Nanobody replacements against a Hyphomicrobiales DUF3168 domain-containing protein

Target sequence: MIAALELQAAVVAHLLADADLAALVGDRIHDSAPRAAAFPSVTFGETGQADWSSDNEAGGEVRLSLHVWSRGVGKREAWTVIGHLMRLLHDAPLSLEAHALVLLRVTFAEVRLDPDGLTEHGVVRVAALVED

Starting nanobody (VHH) sequence: EVQLVESGGGLVQPGGSLRLSCAASGFRFEYADMSWVRQAPGKGLEWIGRISYSGTTKYNPSLKSLVTISRDNSKNTLYLQMNSLRAEDTATYYCATGSSESFIDRMDYWGQGTTVTVSS

Predicted complex (target, then binder):
Amino acid sequence: MIAALELQAAVVAHLLADADLAALVGDRIHDSAPRAAAFPSVTFGETGQADWSSDNEAGGEVRLSLHVWSRGVGKREAWTVIGHLMRLLHDAPLSLEAHALVLLRVTFAEVRLDPDGLTEHGVVRVAALVED
Amino acid sequence: EVQLVESGGGLVQPGGSLRLSCAASGFRFEYADMSWVRQAPGKGLEWIGRISYSGTTKYNPSLKSLVTISRDNSKNTLYLQMNSLRAEDTATYYCATGSSESFIDRMDYWGQGTTVTVSS
Repeated sequence: MIAALELQAAVVAHLLADADLAALVGDRIHDSAPRAAAFPSVTFGETGQADWSSDNEAGGEVRLSLHVWSRGVGKREAWTVIGHLMRLLHDAPLSLEAHALVLLRVTFAEVRLDPDGLTEHGVVRVAALVED
Repeated sequence: EVQLVESGGGLVQPGGSLRLSCAASGFRFEYADMSWVRQAPGKGLEWIGRISYSGTTKYNPSLKSLVTISRDNSKNTLYLQMNSLRAEDTATYYCATGSSESFIDRMDYWGQGTTVTVSS
């Protein structure tokens, strides 16, 4: 039914299957943000289907935000997790049931120190084109 | 460490059937899309089909009536059922992580393969 929900489920499974990412974050890939006590971890931020699907002709555009939380030394751990996310998500051939995935790409990545002075916060933005 | 180990290959007569297995370990199999790929002697890789983490299958159109892919997540095992085998199906059969013919070069993990020979 909802392309955004289907895409997020496929992304979650794809990330959980990867041994290299699991070596860093384990299964700490969370759909909604529990107060993450263990680091590093990945959470989904704003995840939804853009209501402007008419710009993509016969389908829609889905945007996902992924957040990386790290308390390693400096920004290296967060960027390492992001590197795996980019490897796993850019042009990923994910299987969707009700939709066809046309394109999946990473459009933005950054790491900033949170105001708490302790947590490096990574953001990865992903865009998908899907057809009905 | 990730391991994929195929089994079940061997000699079979034309018209026969064979079921191949792929035992997986070292990763969360239940979340992985899995493919079968084959390589006939002296030929390139041919994608047979995939089964997604949720169990949805997609097949190479030229093989679709001859093969069935299934999985048993409780045993971390992927299966390929082949029927009505012909001499041209003689090949080494591989299981691999990945979901699409278009991304065969991006399948991160491959088994060693099991050889099927279809011969009178």

The site combines a helical patch, around target A13, L16 and A17, with a loop that includes target D91, P93, S95 and E97. At the start, nanobody Y31 and Y53 rest on the helix and nanobody F103 on the proline, while nanobody D33, S54, T56, S99 and R106 hydrogen-bond to the loop region. Every structure and outcome here is predicted, and none comes from a measurement.

Numbering is sequential along each chain, with no antibody scheme. Residues belong to the nanobody unless marked as the target's. Each candidate is made from, and compared with, the working design, meaning the best so far.

1. What happens when Y31F in CDR1, R50E in CDR2 and S99L in CDR3 are combined? The candidate ranks lower and is set aside. Y31 lay against target A13, L16 and A17, R50 grazed target S95, and S99 hydrogen-bonded to the backbone of target P93. No reliable pose emerges, so the lost hydroxyls, the reversed charge and the bulkier leucine all remain possible causes.

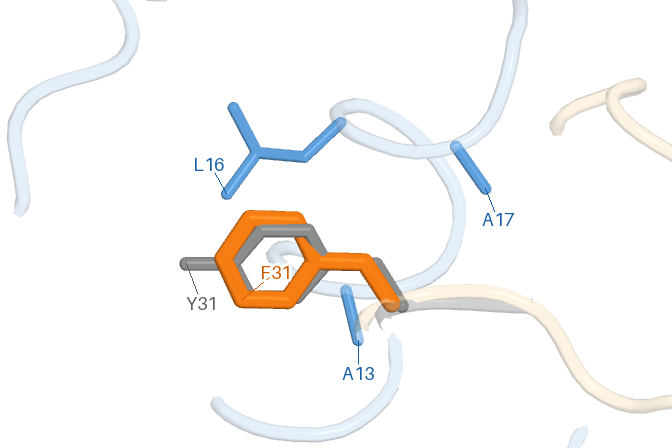
Y31F laid onto the earlier pose by target A13, L16 and A17, with the old side chain gray, the new one orange and target residues blue. These views use one predicted model apiece and draw its polar contacts as dashes; the text follows the consensus of the predictions, so the two can differ.

2. How does the starting design respond to D33A in CDR1 with E101S and D108L in CDR3? Predicted affinity falls, and the start is retained. Of the three acidic residues, only D33 had a steady partner, hydrogen-bonding to target S95. Alanine's side chain cannot make that bond, which may matter, but the candidate cannot be placed with confidence.

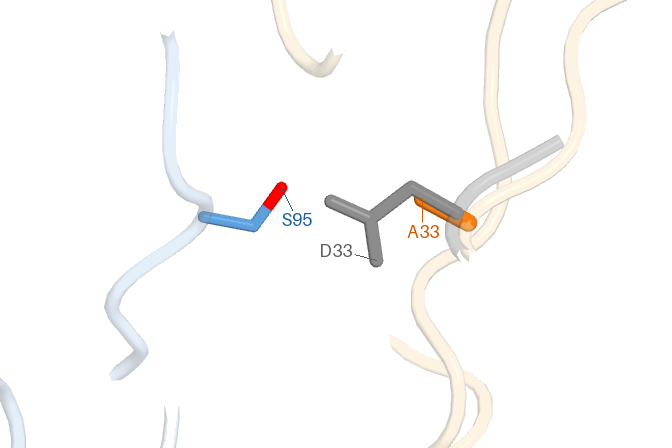
D33A laid onto the earlier pose beside target S95.

3. What do the CDR3 replacements S100G and F103Y do together? They are expected to enhance affinity, and both enter the working design. Tyrosine rests on target P93 as phenylalanine did, a common pairing of aromatic ring and proline. Position 100 has no lasting contact before or after, so the contacts do not explain the gain.

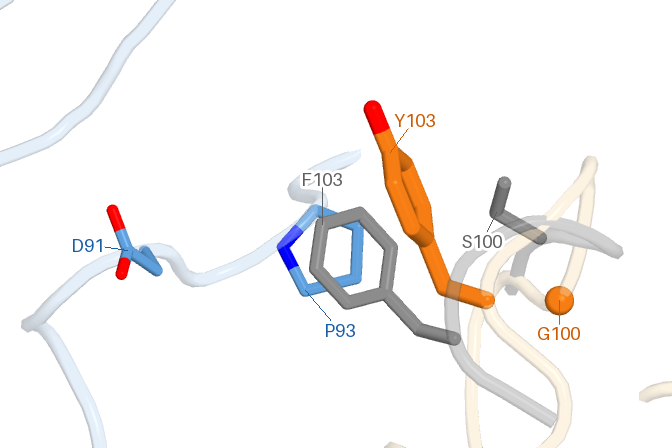
F103Y and S100G with target D91 and P93.

4. Does S99G, alone in CDR3, change the ranking? It is predicted to be tolerated, ranking about level, and is not carried forward. S99 hydrogen-bonds to target S95 in the working design, whereas glycine has no steady partner. That bond apparently contributes little, or added backbone freedom offsets its loss.

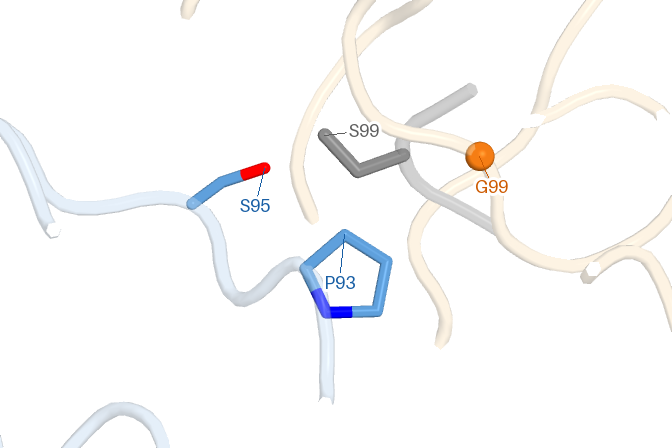
S99G beside target P93 and S95.

5. Where does a candidate with Y53H in CDR2 and Y103F in CDR3 rank? It ranks far lower and is dropped. Y53 covered target A10 and A13, and Y103 covered target P93. The smaller, more polar histidine may suit the alanine surface less well, but there is no dependable pose, and the two effects cannot be separated.

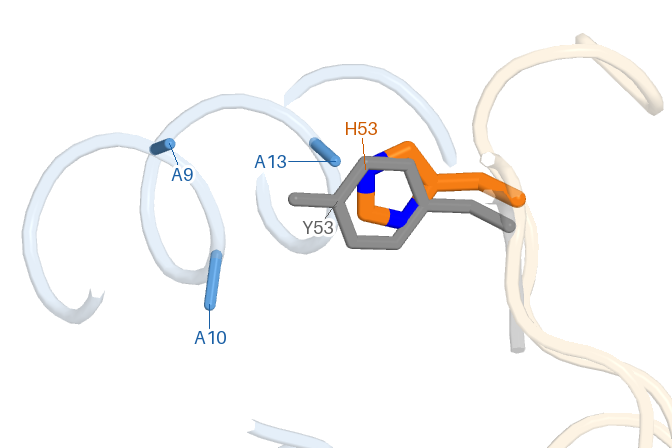
Y53H with target A9, A10 and A13.

6. What follows from G100S and S102R in CDR3? The pair is expected to reduce affinity and is not kept. Neither position had a steady contact, and now R102 only brushes target L101. Elsewhere, R28 gains hydrogen bonds to target L16 and A17, while D33 loses its bond to target S95. The interface seems to rearrange without benefit.

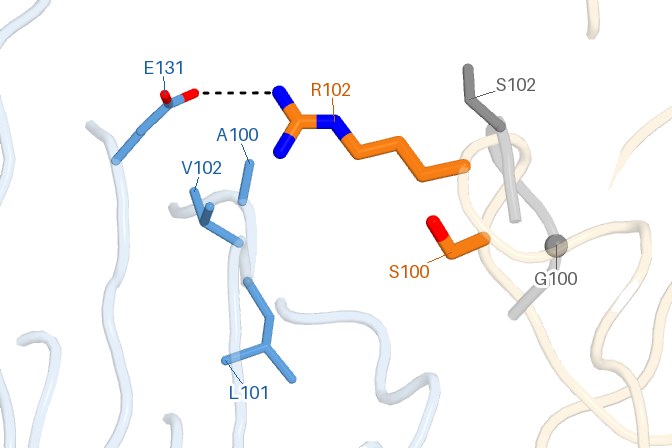
S102R and G100S near target A100, L101, V102 and E131, with the old binder laid onto the new pose.

7. What if S102R accompanies Y53H and Y103F? Predicted affinity is about unchanged, and the working design stands. H53 keeps target A13 but loses target A10, F103 stays on target P93, and R102 just reaches target A100 and E131. R28 engages target L16 and A17, while Y31, D33 and S54 release target A13, S95 and E97, respectively. Only S102R distinguishes this from candidate 5, so arginine appears to compensate here, perhaps through attraction to target E131.

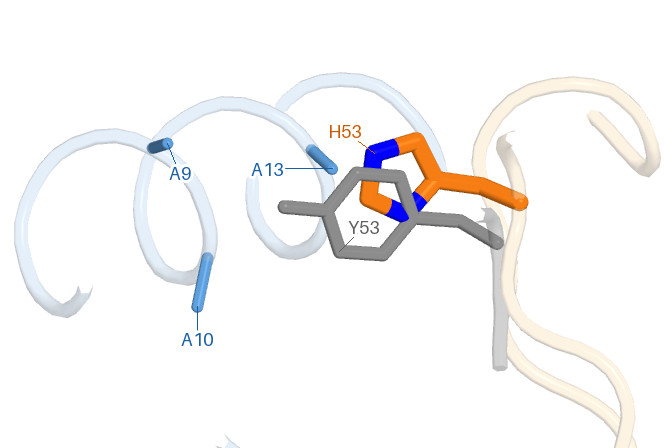
Y53H alongside target A9, A10 and A13.

8. How does S54R in CDR2 fare on its own? Predicted affinity rises, and R54 joins the working design. Serine's hydrogen bond to target E97 gives way to arginine lying against the same residue. A long, positive side chain plausibly suits this acidic spot, although no salt bridge between them is modelled.

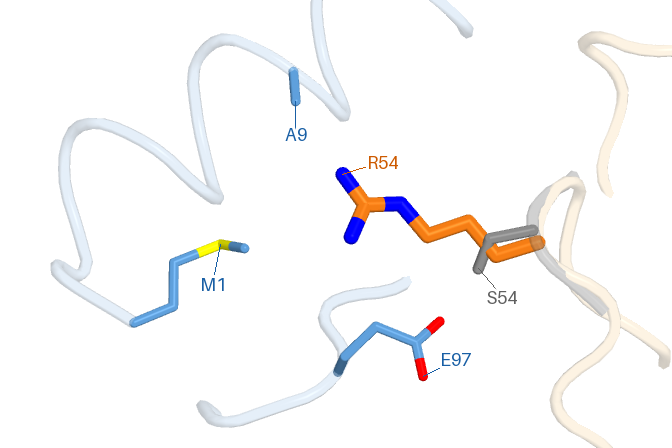
S54R with target M1, A9 and E97.

9. What is the effect of G26I in CDR1 with S99A and R106H in CDR3? The set is predicted to be severely damaging and is discarded. S99 hydrogen-bonded to target S95 and the backbone of target P93, and R106 to the backbone of target H90 and D91. Their successors merely skim the loop. I26 loses a faint contact with target A19, while F27 settles on target D18, A19 and A22. The lost loop bonds are a likely cause, though no replacement is isolated.

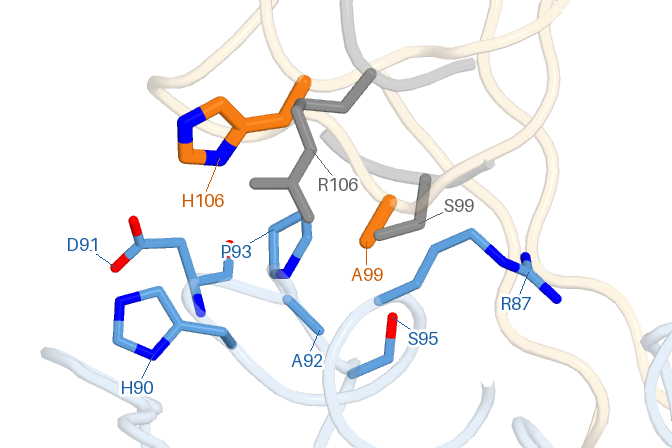
R106H and S99A with target H90, D91, P93 and S95.

10. How do R28N and Y31M in CDR1 combine with R50V in CDR2? Predicted affinity falls steeply, so none is adopted. R28 and R50 had only glancing contacts, whereas Y31 spread over target A13, L16 and A17. Flexible methionine may substitute poorly for a flat ring, but without a trustworthy pose this is conjecture.

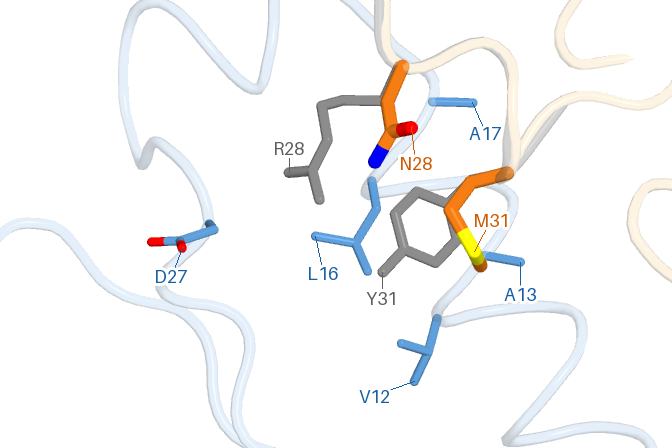
Y31M and R28N laid onto the earlier pose by target A13, L16, A17 and D27.

11. What comes of Y31S, R54Q and Y103N, one in each CDR? The candidate ranks far lower and is left behind. The old side chains lay against the target helix, target E97 and target P93, respectively. Shrinking all three probably removes too much contact surface, along with a positive charge, though the new arrangement is uncertain.

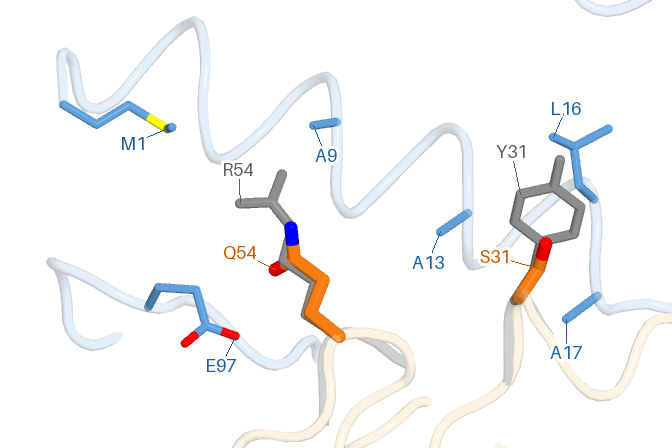
Y31S and R54Q laid onto the earlier pose by target A13, L16, A17 and E97.

12. With R54 present, what do G100S and S102R do? They are again expected to reduce affinity, and the working design is unchanged. Neither position holds a target contact before or after, so contacts offer no explanation. In this version of CDR3, glycine may permit a helpful loop shape.

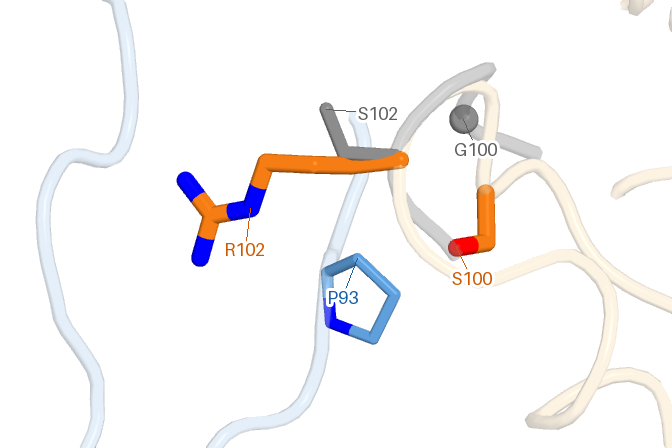
S102R and G100S with target P93.

13. How does S102R fare alongside Y103S and D108A, all in CDR3? The trio is predicted to be advantageous and is carried forward. R102 has no steady partner, and S103 still rests on target P93 despite its small size. D108 sat near the like charge of target D18, and alanine removes that repulsion without adding a contact. This relief is a plausible reason, but the credit belongs to the set.

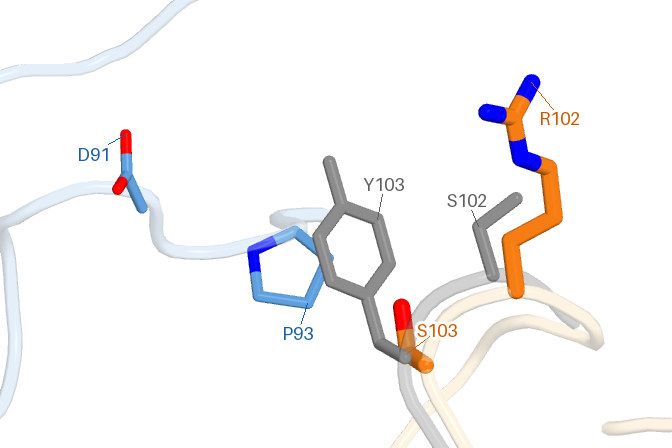
Y103S and S102R with target D91 and P93.

14. What results from S99G, G100S and S103F in the same loop? The candidate ranks higher and becomes the working design. Position 99 trades a hydrogen bond to target P93 for one from its backbone to target S95. S100 now leans on target S95, and F103 spans target P93 and L101. R28 bonds to target L16 and A17, while Y31, D33 and R54 give up target A13, S95 and E97, respectively. Since S99G alone was neutral and G100S appeared in lower-ranked pairs, their effects may depend on their neighbors.

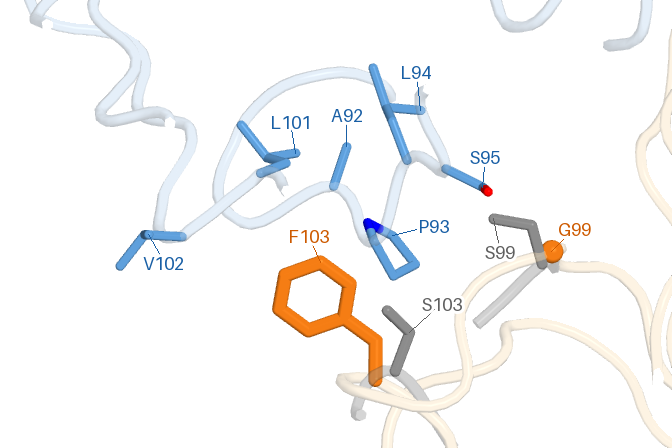
S103F and S99G by target P93, S95 and L101, with the old binder laid onto the new pose.

15. What does F103Y do by itself in this setting? It is expected to reduce affinity sharply, so F103 stays. Tyrosine keeps target P93 but moves from target L101 to target V102, hydrogen-bonding to its backbone. Y31, D33 and G99 gain contacts, but G99 and S100 release target S95, and R50 loses a salt bridge with target E97. Accommodating the hydroxyl seems to disturb this arrangement, although the same replacement was part of a gain in candidate 3.

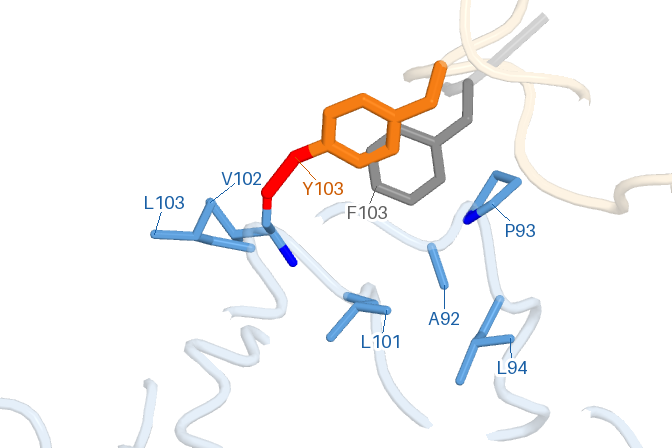
F103Y with target P93, L101 and V102.

16. What if F103Y comes with M107G and A108F, also in CDR3? The candidate ranks far lower and is not adopted. Y103 leaves target P93 and only grazes target L101 and V102, while F108 lies on target H14 and P93. Position 107 has no steady contact either way. The R50 salt bridge and S100 packing vanish again, and the new ring apparently cannot make up for the losses.

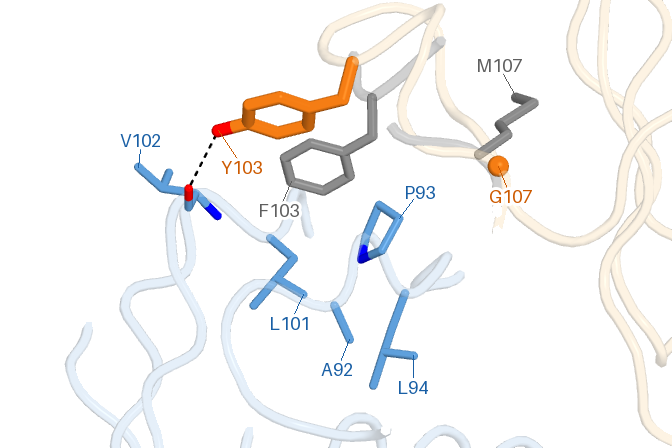
F103Y and M107G with target P93, L101 and V102.

17. How does the working design respond to R28F in CDR1? Predicted affinity falls a long way, and R28 is retained. It hydrogen-bonded to the backbone of target L16 and A17, lay against target A17 and A22, and formed a salt bridge with target D27. Phenylalanine keeps only target A22. Extra packing by Y31 and R106 seems a poor exchange for those polar links.

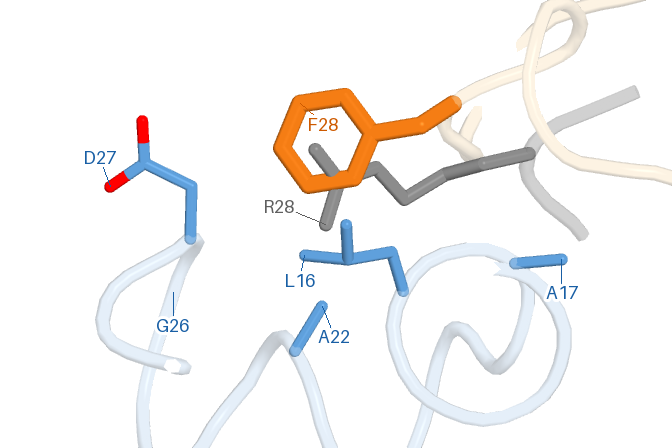
R28F with target L16, A17, A22 and D27.

18. What do F27H in CDR1 and K58H in CDR2 do together? They are predicted to be highly damaging, and neither is kept. Position 27 brushes target A17 and A19 either way. K58 hydrogen-bonded to the backbone of target L96, whereas the shorter histidine only skims target E97. The R50 salt bridge disappears, and S100 swaps packing on target S95 for a backbone hydrogen bond. The contacts point toward K58H without isolating it.

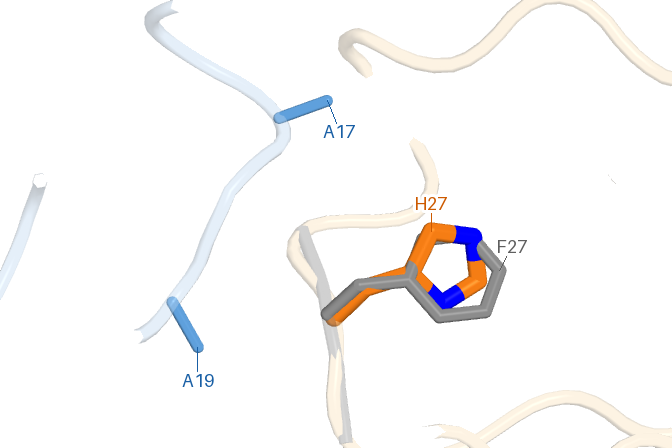
F27H beside target A17 and A19.

The best design overall is candidate 14, which differs from the start by S54R, S99G, S102R and D108A. It ranks far higher than the start, and its interface is predicted with confidence.

Final sequence: EVQLVESGGGLVQPGGSLRLSCAASGFRFEYADMSWVRQAPGKGLEWIGRISYRGTTKYNPSLKSLVTISRDNSKNTLYLQMNSLRAEDTATYYCATGGSERFIDRMAYWGQGTTVTVSS

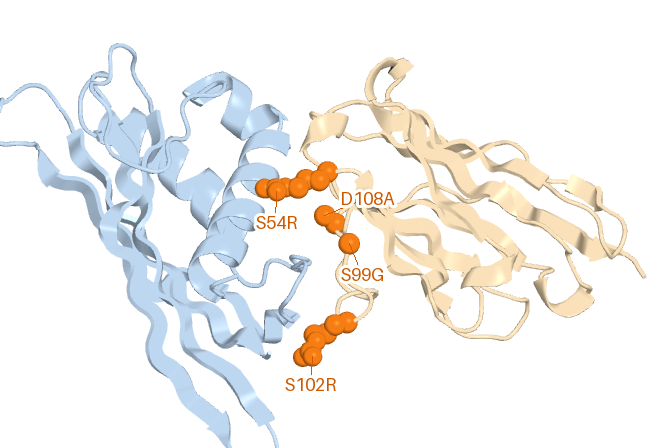
The final complex, with the target pale blue, the binder pale orange and side chains that differ from the start as orange spheres.

On the helical side, the predictions favor arginine at 28, reaching the target backbone and target D27, and tyrosines at 31 and 53 over target A13, L16 and A17. Along the target loop they favor hydrogen-bond donors and positive charge: R50 and T56 at target E97, and K58 and R106 at the backbone of target L96 and D91. R102 pairs with target E131. Arginine at 54 is also favored, although its contact does not persist.

In the final CDR3, small G99 and S100 fit against target S95, and phenylalanine at 103 covers target P93 and L101. The predictions argue most directly against tyrosine at 103 in that setting and phenylalanine at 28. Less directly, from combined replacements, they discourage shortening K58 or R106, removing the ring at 31, and leaving an acidic residue at 108 near target D18.